Interviewer: The target is a DUF952 domain-containing protein: MTTVVHVAIADDWEAAANIGEYGVSTRGVSVDEAGYVAAVGPAGVQGVLDARYGDIRFAVVVVLLDREALEAGGVVVRADERGGFAIEGAIPLGGAEVLRVVPVERIGGRLRAPSVLD

The starting antibody Fv, numbered sequentially along each chain, is: VH: EVQLVESGGGLVQPGGSLRLSCAASGFTFSKYAMNWVRQAPGKGLEWVSYISKSGKFLYYADSVKGRFTISRDNAKNSLYLQMNSLRAEDTAVYYCARLDSTRYLLISYRKQSYWGQGTLVTVSS VL: DIVMTQSPLSLPVTPGEPASISCRSSQSLRYNKSNYLLDWYLQKPGQSPQLLIYLASNRASGVPDRFSGSGSGTDFTLKISRVEAEDVGVYYCMQDYNGYTFGQGTRLEIK

Here is the predicted structure of the unmutated complex.
């Protein structure tokens, strides 16, 4: 099982449950513009938080996804050479694709990747 | 019909405490994030606090952080704001508001915004 | 810390004439190619705020088509093509790109 991780604004993630699927690529970029939902391996999460979310006022979550479950459900997941992933479609909610949703805490003014990511 | 009804406002001395309530009806309260927004007399709107639909995610304006606590009871369709260490500059009408997120509207149909009538908090010696 | 700056702060208008209100953000509110996370609210005298425009240019339900929004990036405009007496009140722009920030308000008055 390969875990890929999406960083999300908590409100966007929670609102997606009203619809049954989630379609935000990254902060300020929709899936329809990018063509994918952006993800990284667990080790890359801190880099994304630092690069894109340092000034965020909204609550942030990390969403742990099962790559094989996404692919079995028909969503293409492409790896890039820099340890990132492109999830080429909206993430279905309510199935086996979503492993965990974990809040990101701000410690000393910095968003910190949750320790559960190992 | 969506209704949001605030209560609990009143006159309080500086350093005092007050608890605001908001009763929600006409929608599934547990499906929506909620906000408090205030308006000082003769002034503009200022966002105060947010709580996610589950109650797991909270955030506050810098001006109230550490003094105010937002909470909700989804079983009672109620939103709360506990206000401690009140200051004169906290004097305002406080609105309970459902401010739907626009970041996912490409998947959703239309943005909605619902506000109560407000409750006045006066902080004065 | 996105600052929203409205202009003018006071807008006297003759009924039947157009009105235009400017809102500038301290950083881009771009959500996607066509959409910006900028709303307009109207607060009529003695009332709670009501949503007029969302995503910079979409009219909320029940809003007359004399109201229109436009703009991109950091610069946004609300226009009223023919001001009516019922349009009196304070107009606020609001961003929810990062946190929630209202502009100072523009008071529209009939002169």
């Amino acid at each position: 099982m390969t875990t890929v991780v999406h960083v999300a604004i908590a409100d966007d993630w929670e609102a997606a449950a009203n619809i049954g699927e989630y379609g935000v690529s990254t902060r300020g970029v929709s899936v329809d513009e990018a063509g994918y939902v952006a993800a990284v391996g667990p080790a890359g999460v801190q880099g994304v938080l630092d690069a894109r979310y340092g000034d965020i006022r909204f609550a942030v979550v990390v969403v742990l996804l099962d790559r094989e479950a996404l692919e079995a459900g028909g969503v293409v997941v492409r790896a890039d050479e820099r340890g990132g992933f492109a999830i080429e479609g909206a993430i279905p909610l309510g199935g086996a694709e979503v492993l965990r949703v974990v809040p990101v805490e701000r410690i000393g003014g910095r968003l910190r990747a949750p320790s559960v990511l190992d | 019909e969506v209704q949001l009804v605030e209560s609990g406002g009143g006159l309080v001395q500086p350093g005092g405490s007050l608890r605001l309530s908001c009763a929600a009806s006409g929608f599934t309260f547990s499906k929506y994030a909620m906000n408090w927004v205030r308006q000082a007399p003769g002034k503009g709107l200022e966002w105060v606090s947010y709580i996610s639909k589950s109650g797991k995610f909270l955030y506050y304006a810098d001006s109230v952080k550490g003094r105010f606590t937002i909470s909700r009871d989804n079983a009672k369709n109620s939103l709360y704001l506990q206000m401690n260490s009140l200051r004169a500059e906290d004097t305002a009408v406080y609105y309970c508001a459902r401010l739907d997120s626009t970041r996912y509207l490409l998947i959703s149909y239309r943005k909605q915004s619902y506000w109560g009538q407000g409750t006045l908090v006066t902080v004065s010696s | 810390d996105i600052v929203m700056t409205q202009s003018p702060l006071s807008l006297p208008v003759t009924p039947g004439e157009p009105a235009s209100i400017s809102c500038r953000s301290s950083q881009s509110l771009r959500y996607n190619k066509s959409n910006y996370l900028l709303d307009w609210y109207l607060q009529k005298p003695g009332q709670s705020p009501q949503l007029l425009i969302y995503l910079a240019s979409n009219r909320a339900s029940g809003v007359p088509d004399r109201f229109s929004g436009s703009g991109s990036g950091t610069d946004f405009t609300l226009k009223i093509s023919r001001v009516e007496a019922e349009d009196v009140g304070v107009y606020y722009c609001m961003q929810d790109y990062n946190g929630y920030t209202f502009g100072q308000g523009t008071r529209l008055e009939i002169k």

Designer: Every structure and binding outcome here is predicted, not measured.

Interviewer: Take serine in place of heavy Tyr32, histidine in place of heavy Arg103, tryptophan in place of light Asp96 and histidine in place of light Asn98. Arg103 forms salt bridges with target Asp11 and Asp12, Asn98 hydrogen-bonds to the target backbone at Asp55 and Arg57, and the others make only glancing contact. Which way does binding move?

Designer: Sharply downward, by prediction, with no reliable pose. Losing those polar contacts may be responsible, but no swap is isolated.

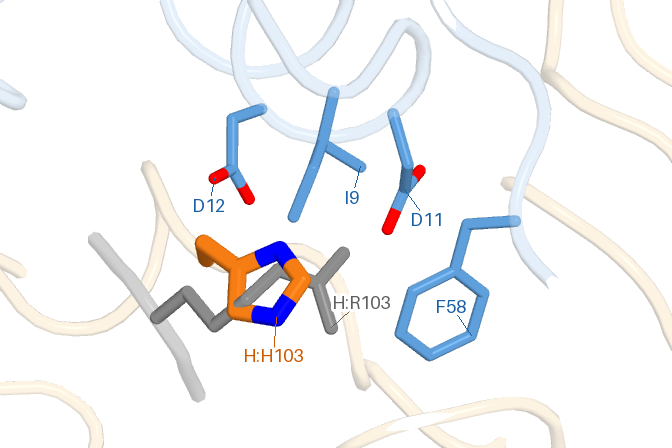
Histidine in place of heavy Arg103, overlaid on the earlier pose near target Asp11, Asp12 and Phe58, with the old side chain gray, the new orange and the target blue. Here and below, any dashes link polar atoms that lie close in one sampled model; only those that persist from model to model count as bonds in the text.

Interviewer: What does glycine in place of light Asn32, which grazes target Ser30, Asp32 and Glu33, do to affinity?

Designer: It raises predicted affinity, and this variant becomes the running best. Gly32 makes a backbone-to-backbone hydrogen bond with target Gly28. Glycine's flexibility probably lets the CDR-L1 loop settle closer.

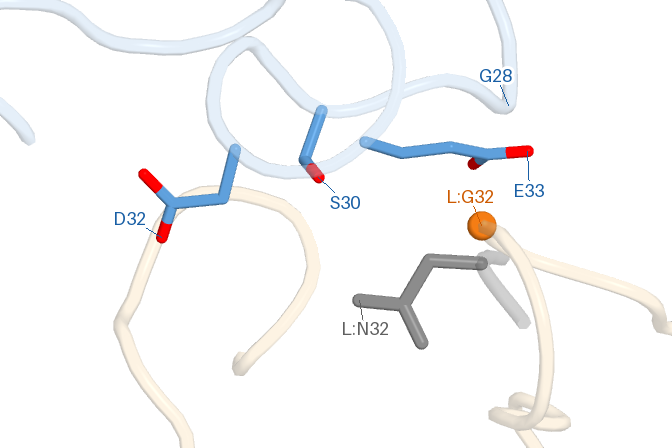
Glycine in place of light Asn32, near target Gly28, Ser30 and Glu33.

Interviewer: Next come histidine in place of heavy Lys56, aspartate in place of heavy Ser101, asparagine in place of light Gly32 and arginine in place of light Asn98. The heavy pair skim the target's acidic helix, while the light pair bond to its backbone. Up, down or flat?

Designer: Far down in the prediction, without a trustworthy pose. Aspartate near target Asp11 and Asp12, or arginine near target Arg57, could bring like charges together, and the helpful glycine is gone.

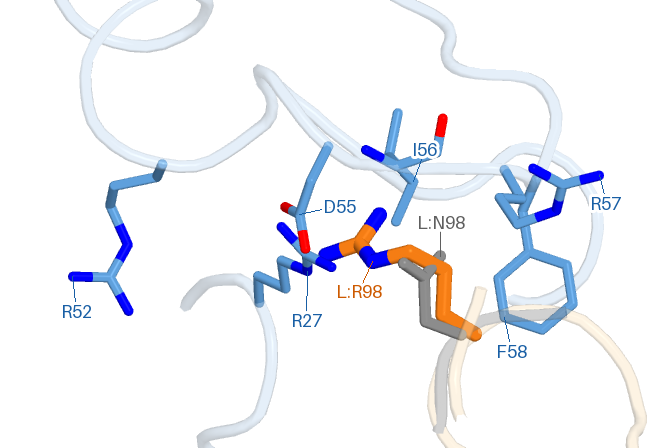
Arginine in place of light Asn98, overlaid on the earlier pose near target Asp55, Ile56 and Arg57.

Interviewer: Consider leucine in place of heavy Phe57, isoleucine in place of heavy Arg103, arginine in place of light Lys33 and histidine in place of light Tyr97. Phe57 nestles against target Ala10, Glu14, Ala59, Val61 and Pro103. Arg103 has its salt bridges, Lys33 touches target Glu33, and Tyr97 is peripheral. Is the complex destabilised?

Designer: Yes, severely in the model, and the pose shifts. Leu57 reaches only target Ala10 and Asp11, Ile103 rests on target Ile19, and Arg33 bonds to the backbone of target Asp32. The lost aromatic packing and salt bridges are plausible causes.

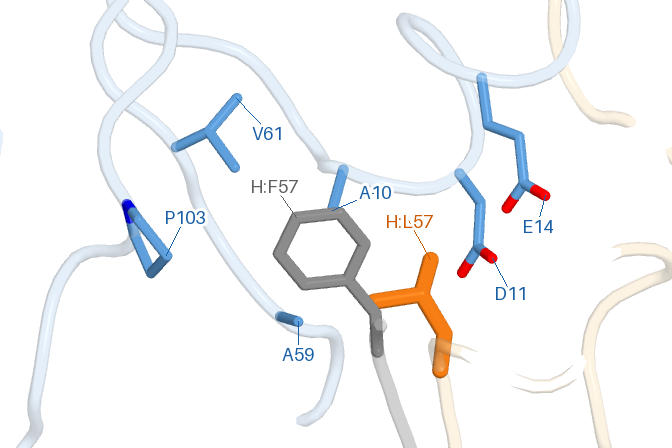
Leucine in place of heavy Phe57, near target Ala10, Ala59, Val61 and Pro103.

Interviewer: Explain the effect of histidine in place of heavy Ser52, which hydrogen-bonds to target Glu14.

Designer: It impairs predicted binding. Histidine keeps that bond and reaches target Ala59, but heavy Tyr50 loses target Asp11 and heavy Lys31 loses its bond to target Asn18. The bulkier ring seems to disturb the surrounding fit.

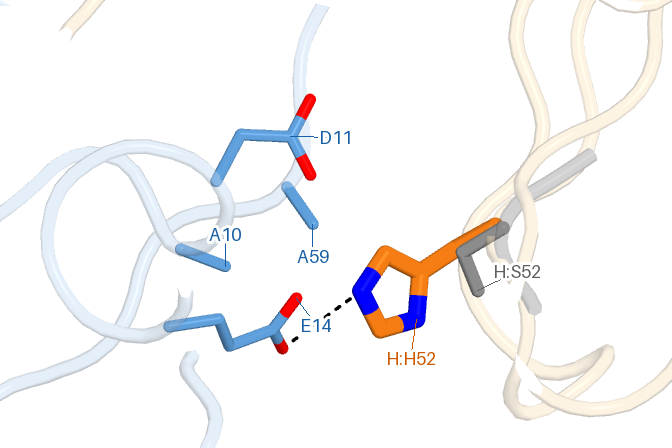
Histidine in place of heavy Ser52, with the old binder overlaid on the new pose, near target Glu14 and Ala59.

Interviewer: Now leucine in place of heavy Phe57, methionine in place of heavy Tyr59, asparagine in place of heavy Arg103 and tyrosine in place of light Gly32. Phe57 covers its largely hydrophobic patch, Tyr59 and Arg103 lean on target Phe58, and Gly32 bonds to target Gly28. Is the interface damaged?

Designer: Yes, binding is expected to suffer badly, and no dependable pose emerges. Two rings, a charge and a flexible residue go together, so the blame cannot be divided.

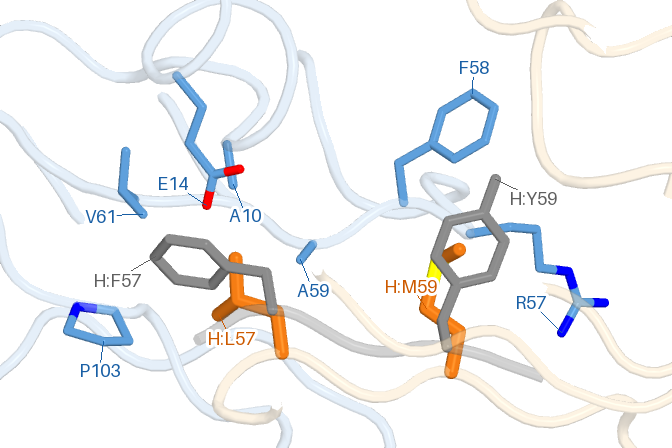
Leucine in place of heavy Phe57 and methionine in place of heavy Tyr59, near target Phe58, Ala59 and Val61.

Interviewer: Which direction for glutamine in place of heavy Lys53, which lies against target Glu14 and makes backbone hydrogen bonds with it?

Designer: Predicted binding moves upward, giving a new running best. Glutamine keeps those contacts, and heavy Leu106 picks up target Glu21. The charge appears dispensable, though the contacts hardly explain the gain.

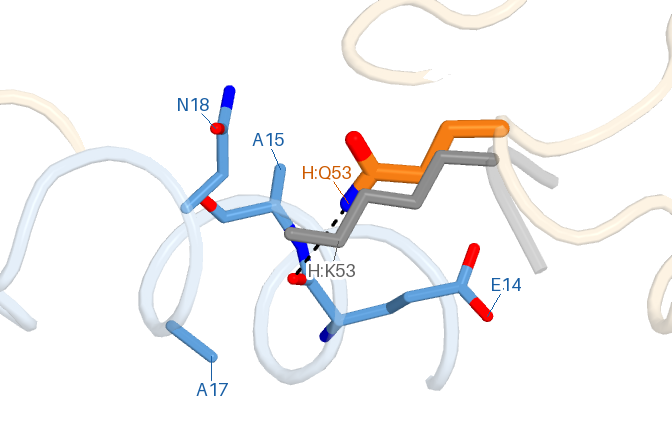
Glutamine in place of heavy Lys53, near target Glu14 and Asn18.

Interviewer: Light Tyr31 bonds to the backbone of target Gly23 and rests on Gly28 and Ser30. What does glutamine in its place do to affinity?

Designer: Computed affinity holds steady, so the swap is not kept. Glutamine bonds to the backbone of target Arg27 and Gly28, while light Arg30 loses its salt bridge to target Glu33. It looks like an even trade.

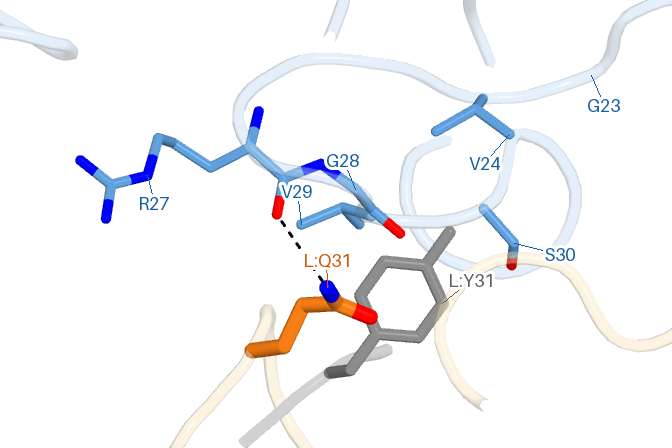
Glutamine in place of light Tyr31, near target Arg27, Gly28 and Val29.

Interviewer: Up, down or flat for tryptophan in place of heavy Leu105, which brushes target Ile19 and Glu21?

Designer: Flat, as modelled, and it is set aside. The ring lies against target Ile19 and Gly23, but losses elsewhere, including heavy Arg103 against target Phe58, may offset that.

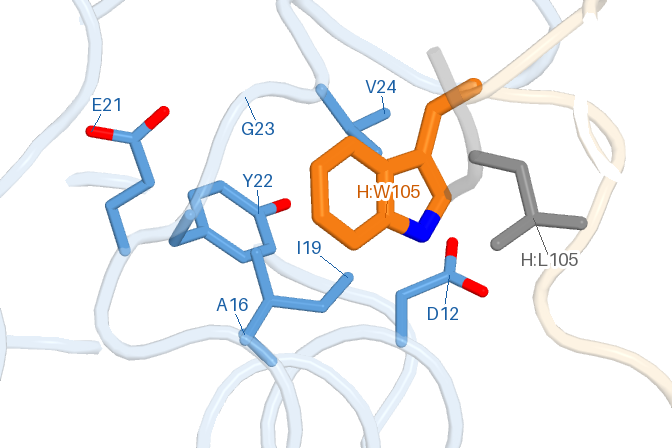
Tryptophan in place of heavy Leu105, near target Ile19, Glu21 and Gly23.

Interviewer: Combine tryptophan in place of heavy Leu105 and glutamine in place of light Tyr31 with tyrosine in place of heavy Arg110 and serine in place of light Asp96. Arg110 has no lasting contact, and Asp96 grazes target Phe58. Would that destabilise the complex?

Designer: No, it is predicted to be stabilised, and all four swaps enter the running best. Trp105 now sits on target Ser30, and Gln31 bonds to the backbone of target Arg27. Tyr110 and Ser96 add no contacts. Since Trp105 and Gln31 are each neutral alone, the gain could come from their pairing or from the other swaps.

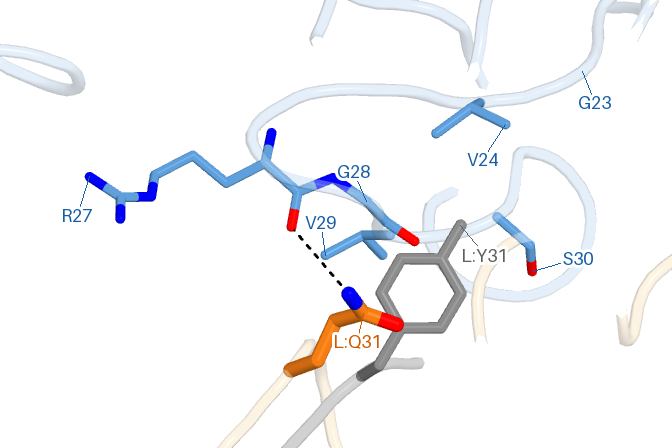
Glutamine in place of light Tyr31, near target Arg27, Gly28, Val29 and Ser30.

Interviewer: Explain what happens with glycine in place of heavy Tyr109, which has no stable target contact.

Designer: Predicted binding is essentially unchanged, presumably because glycine also stays clear of the target. The running best stands.

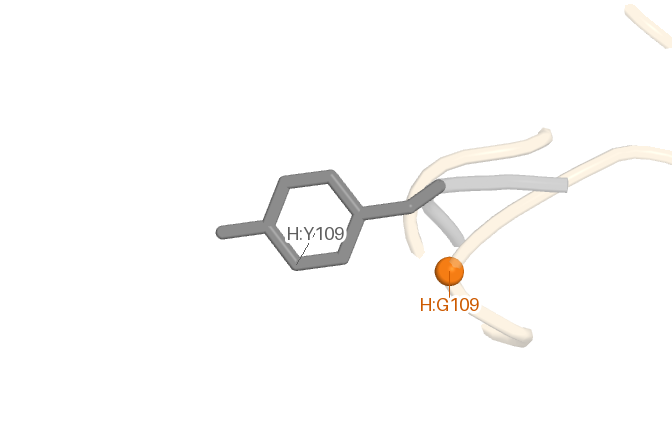
Glycine in place of heavy Tyr109, with no target residue near enough to draw.

Interviewer: Light Lys33 lies against target Glu33 and bonds to it through its own backbone. Does isoleucine in its place damage the interface?

Designer: Yes, modelled binding suffers. Both contacts survive, although light Asp1 no longer presses on target Arg57, so the cause is unclear. A positive charge near Glu33 may help even without a salt bridge.

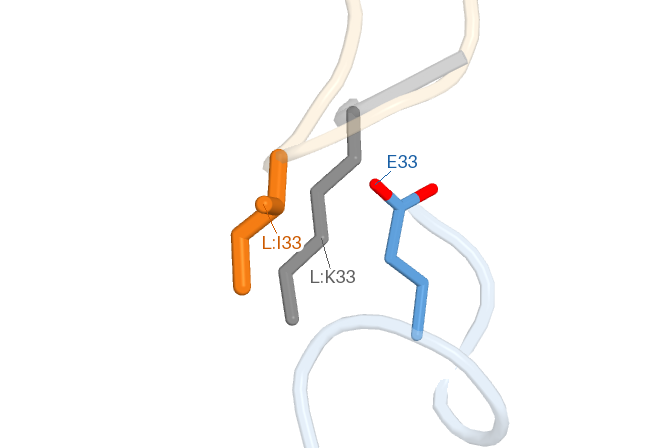
Isoleucine in place of light Lys33, beside target Glu33.

Interviewer: Which direction for isoleucine in place of heavy Tyr104, which rests on target Ala15?

Designer: No real change is predicted, and tyrosine stays. Isoleucine makes no consistent contact, while heavy Trp105 gains target Glu21.

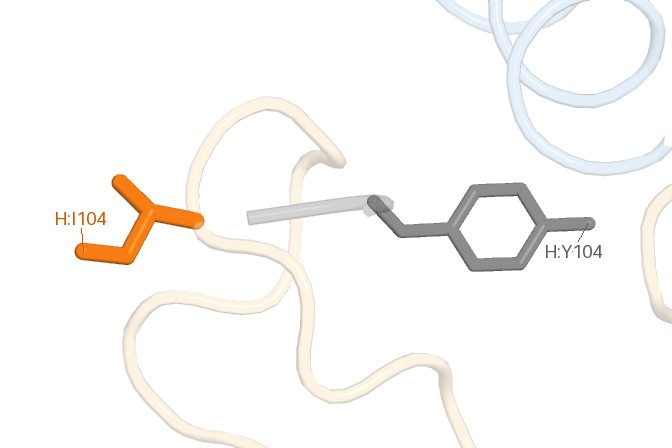
Isoleucine in place of heavy Tyr104, with the old binder overlaid on the new pose and no target residue near enough to draw.

Interviewer: And what does leucine in place of heavy Tyr104 do to affinity?

Designer: Nothing meaningful in the prediction, so it is not adopted. Leucine also loses target Ala15, suggesting that contact contributes little.

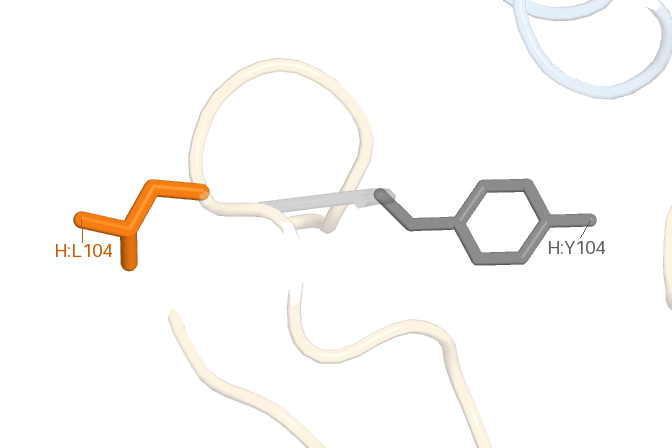
Leucine in place of heavy Tyr104, with the old binder overlaid on the new pose and no target residue near enough to draw.

Interviewer: Take that leucine with isoleucine in place of heavy Lys31, aspartate in place of light Ser34 and histidine in place of light Tyr97. Lys31 lies on target Asn18 and bonds to it, Ser34 skims target Glu33, and Tyr97 skims target Arg27 and Phe58. Up, down or flat?

Designer: Steeply down, as computed. Ile31 keeps the backbone bond but loses the packing, and Asp34 puts negative charge near target Glu33. Leu104 is tolerated alone, so suspicion falls on the others, including His97, which also appears in an earlier poorly rated variant.

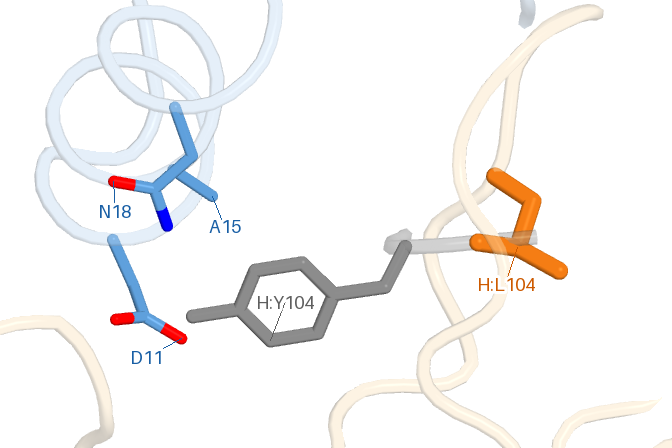
Leucine in place of heavy Tyr104, near target Asp11, Ala15 and Asn18.

Interviewer: Would lysine in place of light Asn35, which just reaches target Glu33, destabilise the complex?

Designer: No, predicted stability stays about the same, and asparagine remains. Lysine finds no lasting partner, so a nearby opposite charge is apparently not enough.

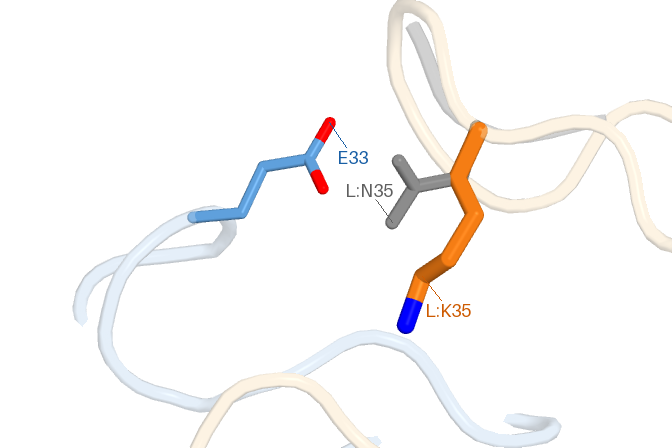
Lysine in place of light Asn35, near target Glu33.

Interviewer: Which design comes out best?

Designer: The one carrying heavy Gln53, Trp105 and Tyr110 with light Gln31, Gly32 and Ser96. Its predicted binding is far better than the start's, with a confidently modelled interface: VH: EVQLVESGGGLVQPGGSLRLSCAASGFTFSKYAMNWVRQAPGKGLEWVSYISQSGKFLYYADSVKGRFTISRDNAKNSLYLQMNSLRAEDTAVYYCARLDSTRYWLISYYKQSYWGQGTLVTVSS VL: DIVMTQSPLSLPVTPGEPASISCRSSQSLRQGKSNYLLDWYLQKPGQSPQLLIYLASNRASGVPDRFSGSGSGTDFTLKISRVEAEDVGVYYCMQSYNGYTFGQGTRLEIK

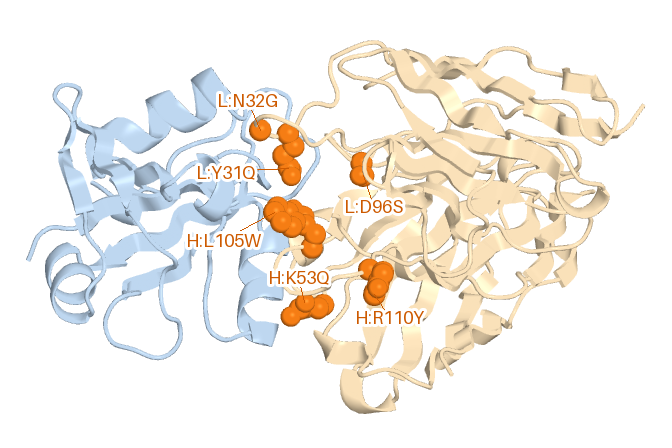
The final complex, with the target pale blue, the binder pale orange and the changed side chains as orange spheres.

Interviewer: What does this target want from a binder?

Designer: The predictions favor hydrogen-bonding partners along the target helix at Asp11, Glu14 and Asn18: heavy Lys31, Tyr50, Gln53 and small serines at heavy 52 and 54. They favor glycine at light 32 and lysine over isoleucine at light 33.

Heavy Phe57 covers the patch around target Val61, heavy Tyr59 and light Tyr100 lie against target Phe58, heavy Arg103 pairs with target Asp12, and light Asn98 holds the target's Asp55 to Arg57 loop. These aromatic, charged and amide side chains look worth keeping, though none is tested alone.

Heavy 104 and 109 and light 35 tolerate the swaps tried. The predictions argue against bulk at heavy 52 and, less certainly, against new acidic residues near the target's own, or replacing several main contacts at once.